# Mutating a minibinder against an LpdD-like protein

The target is the LpdD-like chaperone-like domain-containing protein from a Thorarchaeota archaeon.

Target sequence: MKLEREYRSRKITLEARWIGDDFATTIYGGDAAHIGGVSIATVSESKHRGVPTVSVSTVSVPGHKEFVLSAPLAERICRRTHCTVTLMLGVHFDDATSGDIDAVSSLLEDLVSEMLSKMPTKNG

Starting binder sequence: SLSPRRALRLVRANRPELRRFLERNDFDPAEIDLVLRLAEKSAREAEEDGIDYDLSPYAGRDPDDLVGGFSIQFILFYLAEQAQ

Predicted structure:
């Protein structure tokens, strides 16, 4: 699967695929596409306690804080799909303002929401 | 495990401590504001989805290594430990 958005005349691309029963997602673009961080989210099989649980781990490239967004987005995908999920995020805009950060955050959420709408769900 | 309702209360009751924690880990004000919003959004969504937080992987983790292993779950673990 490949989805795109445009912001400040630059492309932001989401690519995703199944890895067996697990799901791998990458989001990159802006003025300089790169690898900023990778988050992995897992759901526990502790359903005998009545509620499944989620956990997330992140590895970041020094000097990059994409993990601020990749971690909660990976968590969301994991919660909705009940799959193990990776999310790599590498989106950069030169001279980004707080307004740009907010706009990109919303755009990434929209990309993830569109991706989820096109995936089979395991449970409601 | 930590329920989403308890997670939301924990974040809301400990905003100043969470800001200080993030500042010590080299987050700037815009990044801190974003993390605070995302932590609350995560808790609201987890409540809607019927999913708890598993905090057990974070026991024994160095709080000064937040950037190296960032997650909302790590933050919740830290705040839960501070609230005791």
């Amino acid at each position: 699967m490949k989805l795109e958005r445009e912001y400040r005349s630059r492309k932001i691309t989401l690519e995703a695929r199944w890895i067996g029963d697990d799901f791998a997602t990458t989001i990159y673009g802006g003025d300089a596409a790169h690898i900023g961080g990778v988050s992995i989210a897992t759901v526990s099989e502790s359903k005998h306690r009545g509620v499944p649980t989620v956990s997330v781990s992140t590895v970041s490239v020094p000097g990059h804080k994409e993990f601020v967004l990749s971690a909660p987005l990976a968590e969301r995908i994991c919660r909705r799909t009940h799959c193990t999920v990776t999310l790599m995020l590498g989106v950069h805009f030169d001279d980004a303002t707080s307004g740009d950060i907010d706009a990109v955050s919303s755009l990434l959420e929209d990309l993830v929401s569109e991706m989820l709408s096109k995936m089979p769900t395991k449970n409601g | 495990s930590l329920s989403p309702r308890r997670a939301l209360r924990l974040v809301r009751a400990n905003r100043p401590e969470l800001r200080r924690f993030l500042e010590r880990n080299d987050f700037d004000p815009a990044e801190i504001d974003l993390v605070l919003r995302l932590a609350e959004k995560s808790a609201r969504e987890a409540e809607e989805d019927g999913i708890d937080y598993d905090l057990s992987p974070y026991a024994g983790r160095d709080p000064d290594d937040l950037v190296g292993g960032f997650s909302i779950q790590f933050i919740l673990f830290y705040l839960a430990e501070q609230a005791q």

All structures and outcomes here are computational predictions, and none comes from a binding experiment.

## Trial 1: Ser42 to Gly, Ala46 to Asn, Tyr53 to Asn

These three binder mutations together score below the starting design, our first reference. In the binder's second helix, Gly42 gives up serine's hydrogen bond to target Glu75, while Asn46 bonds to target Glu75 and Arg79. Loop residue Asn53 also bonds to that glutamate. The new bonds may not repay the loss, and glycine tends to loosen helices, but the effects cannot be separated.

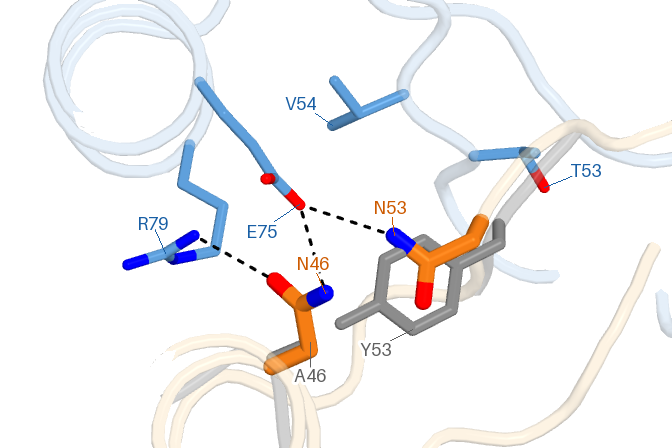
Tyr53 to Asn and Ala46 to Asn near target Thr53, Val54, Glu75 and Arg79, with old side chains gray, new ones orange and target residues blue. The close-ups each come from a single predicted structure, whose polar contacts are dashed; the discussion ignores those that don't recur across predictions.

## Trial 2: Phe27 to Met, Arg37 to Lys, Ala46 to Pro

The variant scores far below the reference, and no reliable binding arrangement emerges. In the reference, loop residue Phe27 rests against target Lys65, Phe67 and Val68, and Arg37 forms a salt bridge with target Asp102. Either contact could suffer, and Pro46 could disrupt the second helix.

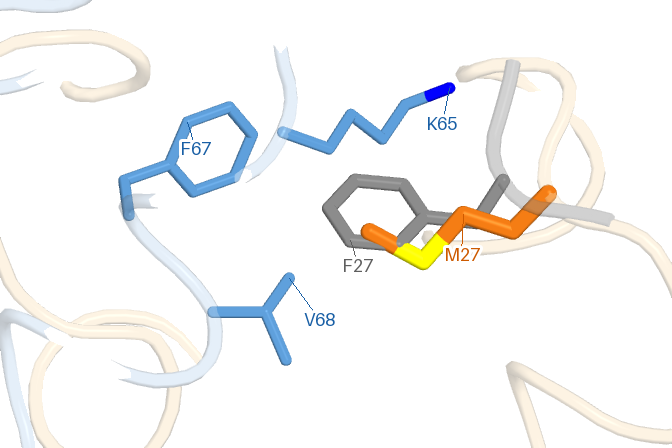
Phe27 to Met, laid onto the earlier design's pose, beside target Lys65, Phe67 and Val68.

## Trial 3: Gln73 to Trp

This mutation scores below the reference. Gln73, in the binder's third helix, lies against target Val56. Tryptophan instead meets target Ala71 and Pro72 and hydrogen-bonds to target Glu75, while binder Phe27 loses touch with target Lys65. The large ring may nudge the binder out of position.

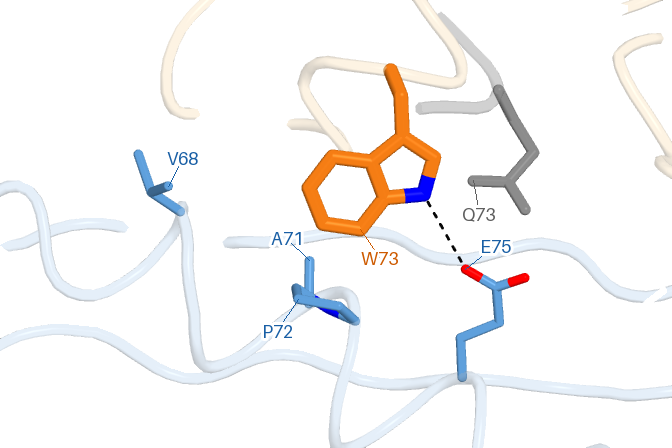
Gln73 to Trp, with the old binder laid onto the new pose, near target Val68, Ala71, Pro72 and Glu75.

## Trial 4: Arg37 to Tyr, Asp54 to Asn, Tyr58 to Arg

Together these score below the reference. Tyr37 cannot keep the salt bridge to target Asp102, and Arg58 drops tyrosine's hydrogen bond to the backbone of target Val56. Loop residue Asn54 keeps its backbone pairing with target Val54 and adds a bond to target Ser55. The losses plausibly outweigh that gain.

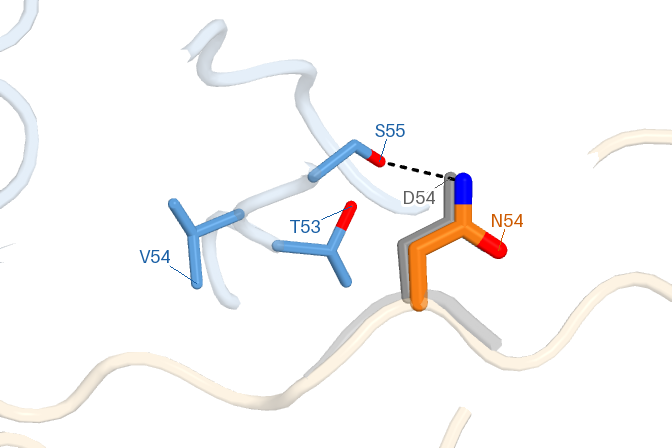
Asp54 to Asn beside target Thr53, Val54 and Ser55.

## Trial 5: Glu31 to Asp, Ala46 to Asp, Gln73 to Trp

The combination scores below the reference. The shorter Asp31, in the second helix, loses the salt bridge to target Lys65. Asp46 pairs with target Arg79, but sits near the like-charged target Glu75, and binder Glu45 loses its own bridge to that arginine. Trp73, already unfavorable alone, again lies against the target helix.

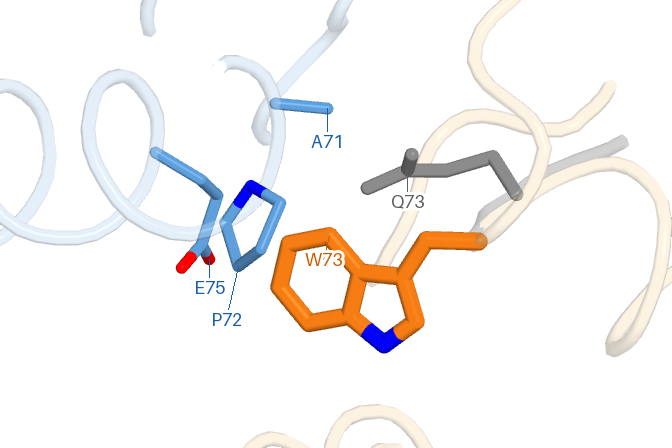
Gln73 to Trp, with the old binder laid onto the new pose, beside target Ala71, Pro72 and Glu75.

## Trial 6: Ile51 to Phe

Phe51 scores above the reference and is carried forward. In the loop after the second helix, isoleucine lies between a target strand (Pro52, Thr53, Val54) and Arg79 on a target helix. Phenylalanine keeps those neighbors and also reaches target Val43 and His82. Its broad, nonpolar ring probably fills the space more completely.

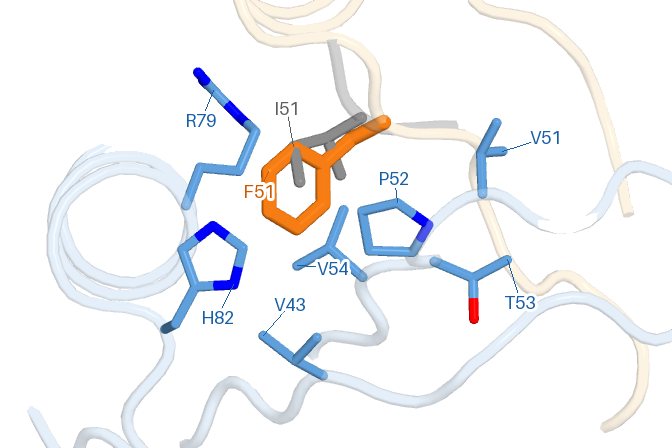
Ile51 to Phe among target Val43, Pro52, Thr53, Val54, Arg79 and His82.

## Trial 7: Asp52 to His

The result scores about level with the reference, which stays unchanged. Histidine loses a salt bridge to target Arg49 and a backbone bond to target Val54, but still touches target Val51 and pairs with the backbone of target Pro52. This loop position seems to depend little on its charge.

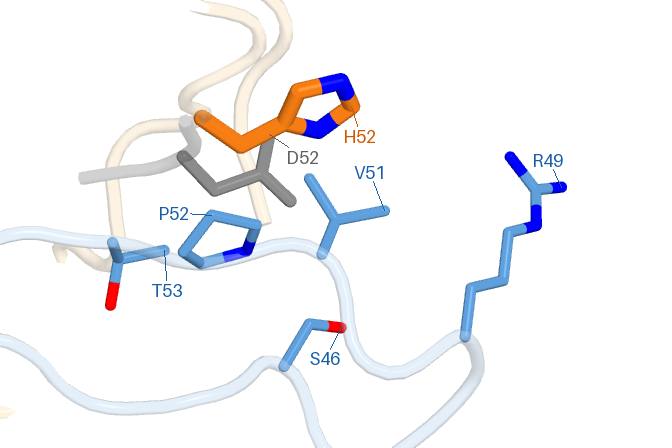
Asp52 to His near target Arg49, Val51, Pro52 and Thr53.

## Trial 8: Glu45 to Gln

With Gln45, the design scores below the reference. From the second helix, glutamate forms salt bridges with target Arg76 and Arg79, whereas glutamine only hydrogen-bonds to the latter. The side chains are nearly the same shape, so the negative charge is probably what matters.

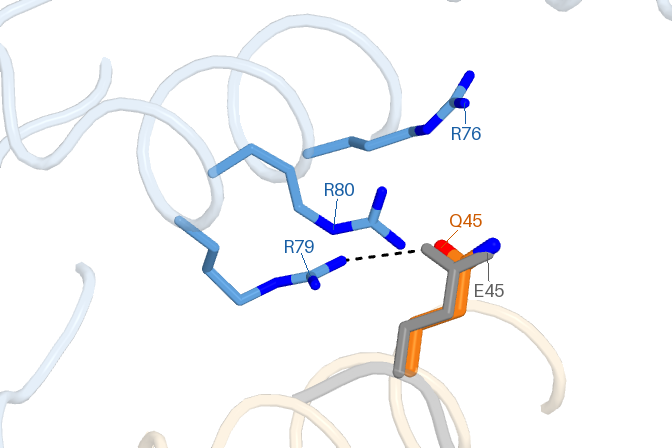
Glu45 to Gln facing target Arg76, Arg79 and Arg80.

## Trial 9: Gln73 to Tyr

Tyrosine scores below the reference. In the current reference, Gln73 bonds to the backbone of target Val68 and touches target Pro72. Tyr73 spreads over target Ala71, Pro72 and Glu75 and forms new hydrogen bonds, but binder Ala30 and Ala46 lose their target contacts. As with tryptophan, local gains may disturb the fit elsewhere.

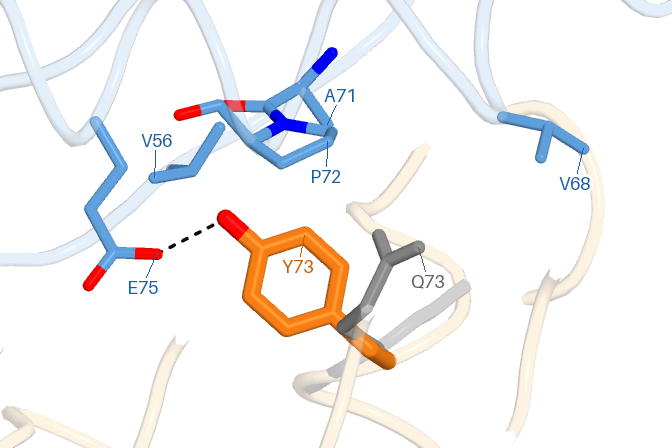
Gln73 to Tyr near target Val68, Ala71, Pro72 and Glu75.

## Trial 10: Phe51 to Gln

This change scores far below the reference, leaving no dependable model of the complex. A flexible, polar amide is probably a poor substitute for the ring that fits between target Pro52, Val54, Arg79 and His82.

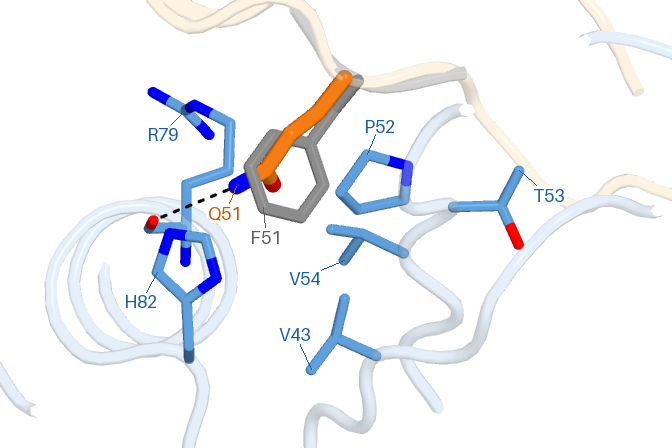
Phe51 to Gln with target Val43, Pro52, Thr53, Val54, Arg79 and His82.

## Trial 11: Ser71 to Asn

Asn71 scores below the reference. It keeps serine's contact with target Val56, touches target Ala71 and hydrogen-bonds to target Glu75. These contacts do not explain the drop, though the loop may simply suit a smaller residue.

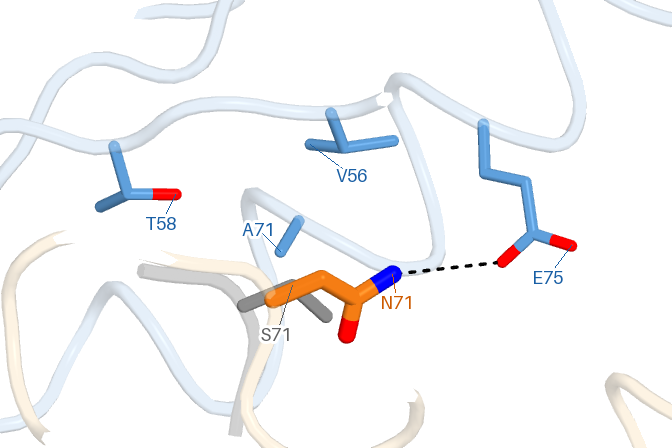
Ser71 to Asn near target Val56, Thr58, Ala71 and Glu75.

## Trial 12: Phe51 to Asp

Aspartate scores far below the reference, and the binder cannot be placed with confidence. Although target Arg79 is nearby, a negative charge does not replace the ring. Together with the isoleucine and glutamine results, this suggests that the site needs hydrophobic bulk.

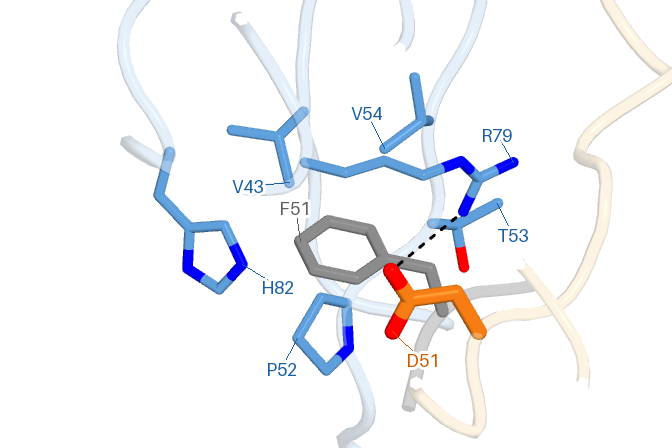
Phe51 to Asp with target Val43, Pro52, Thr53, Val54, Arg79 and His82.

## Trial 13: Phe70 to Leu

The Leu70 design scores above the reference and replaces it. Neither side chain does much directly in these models: phenylalanine grazes target Thr58 and Phe67, and leucine only Thr58. Nearby, however, binder Leu66 now meets target Phe67, and binder Gly69 and Ser71 bond to the backbones of target Thr58 and Val56, respectively. The smaller residue may let this loop settle along the target strand.

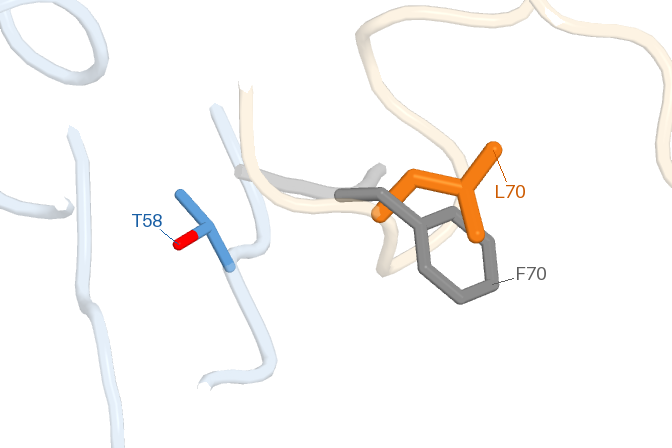
Phe70 to Leu beside target Thr58.

## Trial 14: Tyr53 to Glu, Gly68 to Phe, Phe74 to Leu

This set scores far below the reference. Tyr53 lies against target Val54 and hydrogen-bonds to target Glu75, while Glu53 puts a like charge beside that glutamate. In the third helix, Leu74 loses most of phenylalanine's contact with target Val54, Ser55 and Val56. Loop residue Phe68 gains contacts with target Ser60 and Phe67. Repulsion is a plausible cause, though it is not isolated.

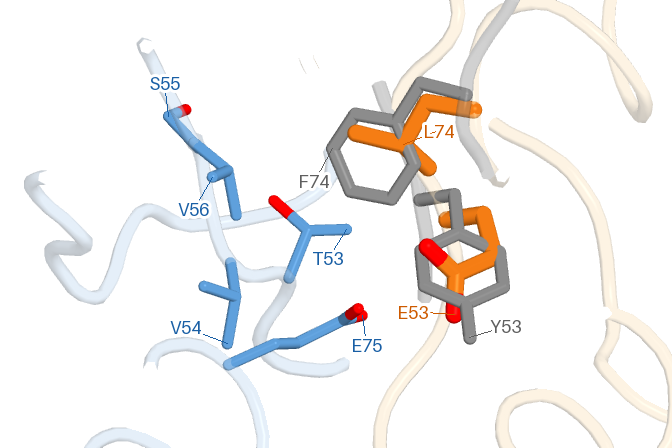
Tyr53 to Glu and Phe74 to Leu near target Val54, Ser55, Val56 and Glu75.

## Trial 15: Phe27 to Leu

Here the design scores below the reference. Leucine only brushes target Lys65, Phe67 and Val68, which phenylalanine covers well, and binder Leu38 loses contact with target Val68. Hydrophobic character alone seems insufficient, and the patch probably needs the ring's reach.

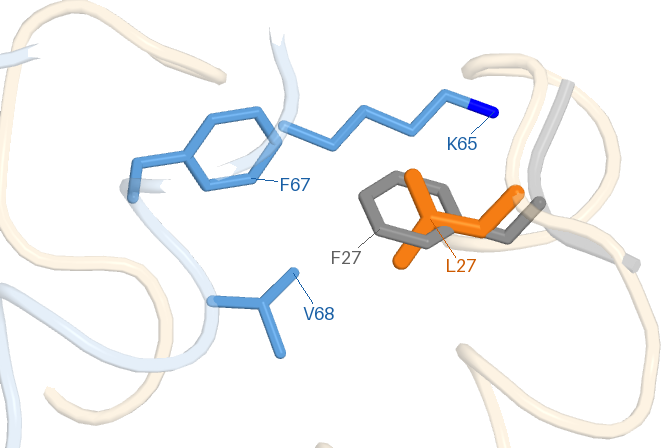
Phe27 to Leu beside target Lys65, Phe67 and Val68.

## Trial 16: Asp49 to Glu, Asp54 to Asn, Phe74 to Gln

The trio scores above the reference, and all three mutations are kept. In the second helix, the longer Glu49 retains salt bridges to target Arg79 and Arg80 and now also lies against both. Asn54 touches target Thr53, and Gln74 trades packing on the target strand for a hydrogen bond to target Glu75. Binder Gly68 and Leu70 gain backbone bonds to target Ser60 and Thr58, respectively. No single mutation can take the credit.

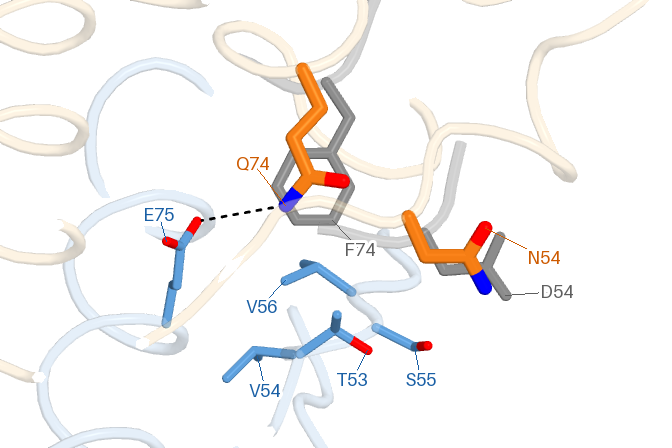
Phe74 to Gln and Asp54 to Asn near target Thr53, Val54, Ser55, Val56 and Glu75.

## Trial 17: Ser1 to Asn, Ala43 to Leu, Leu70 to Ser

These mutations score far below the reference. Asn1, at the binder's amino terminus, bonds to target Ser46, and position 43 in the second helix makes no lasting target contact before or after. Ser70 loses the backbone bond to target Thr58, and binder Phe51 slips off target Thr53 and Val54. The interface appears to shift, but which mutation causes this is unclear.

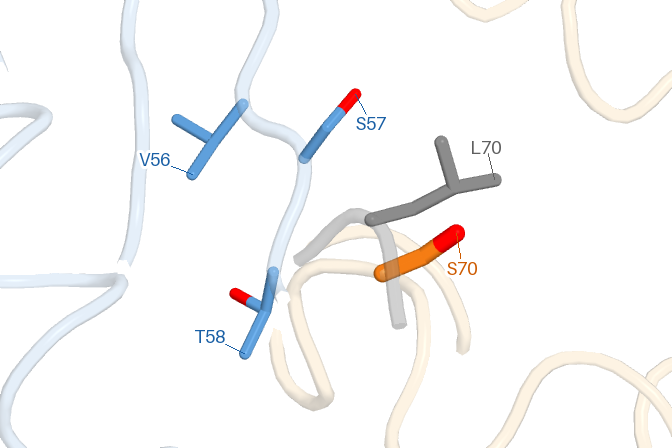
Leu70 to Ser beside target Val56, Ser57 and Thr58.

## Trial 18: Val35 to Pro, Leu38 to Ile, Leu70 to Arg

The resulting design scores far below the reference. Pro35 still touches target Val68, but proline may kink the second helix. Ile38 moves from target Val68 to Leu69 and Pro72. Arg70 loses the backbone bond to target Thr58, and binder Gly68 loses its bond to target Ser60. Helix distortion and a displaced loop could both contribute.

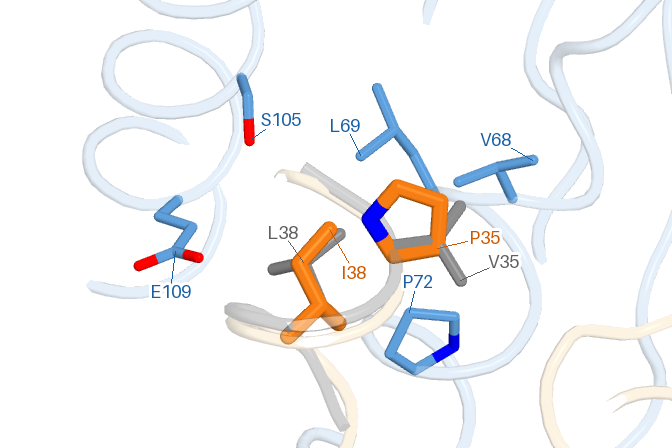
Leu38 to Ile and Val35 to Pro near target Val68, Leu69 and Pro72.

## The final design

The best design comes from trial 16. It scores far above the start and has a confidently predicted interface. It carries Asp49 to Glu, Ile51 to Phe, Asp54 to Asn, Phe70 to Leu and Phe74 to Gln.

Final binder sequence: SLSPRRALRLVRANRPELRRFLERNDFDPAEIDLVLRLAEKSAREAEEEGFDYNLSPYAGRDPDDLVGGLSIQQILFYLAEQAQ

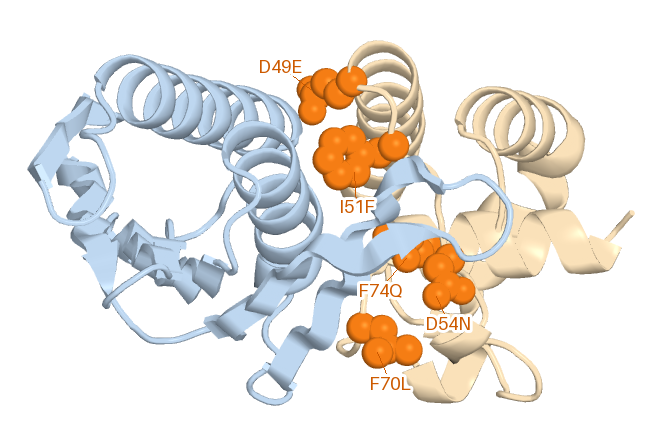
The final complex, with the target pale blue, the binder pale orange and side chains that differ from the start as orange spheres.

## What this target wants from a binder

The predictions favor aromatic side chains at two binder positions: Phe51, between the target's Pro52 to Val54 strand and Arg79, and Phe27, against target Lys65, Phe67 and Val68. Binder Leu34, Val35 and Leu38 add nonpolar cover over target Val68.

They also favor matched charges along the second helix, most clearly Glu45 facing target Arg76 and Arg79. The final model pairs binder Glu49 with target Arg79 and Arg80, binder Glu31 with target Lys65, binder Arg37 with target Asp102 and binder Lys41 with target Glu109, though none of these is tested alone.

Near the target's Val56 to Ser60 strand, the models prefer backbone hydrogen bonding from a loop with Leu70 and a small Ser71, followed by glutamine at binder position 73.

The predictions argue against polar or charged residues at binder position 51, leucine at 27, a neutral amide at 45 and aromatic rings at 73. Prolines in the second helix, acids beside target Glu75, and serine or arginine at binder position 70 are also suspect, although they appear only in combinations. An added hydrogen bond or contact does not by itself improve predicted binding, so check what each mutation does to the rest of the interface.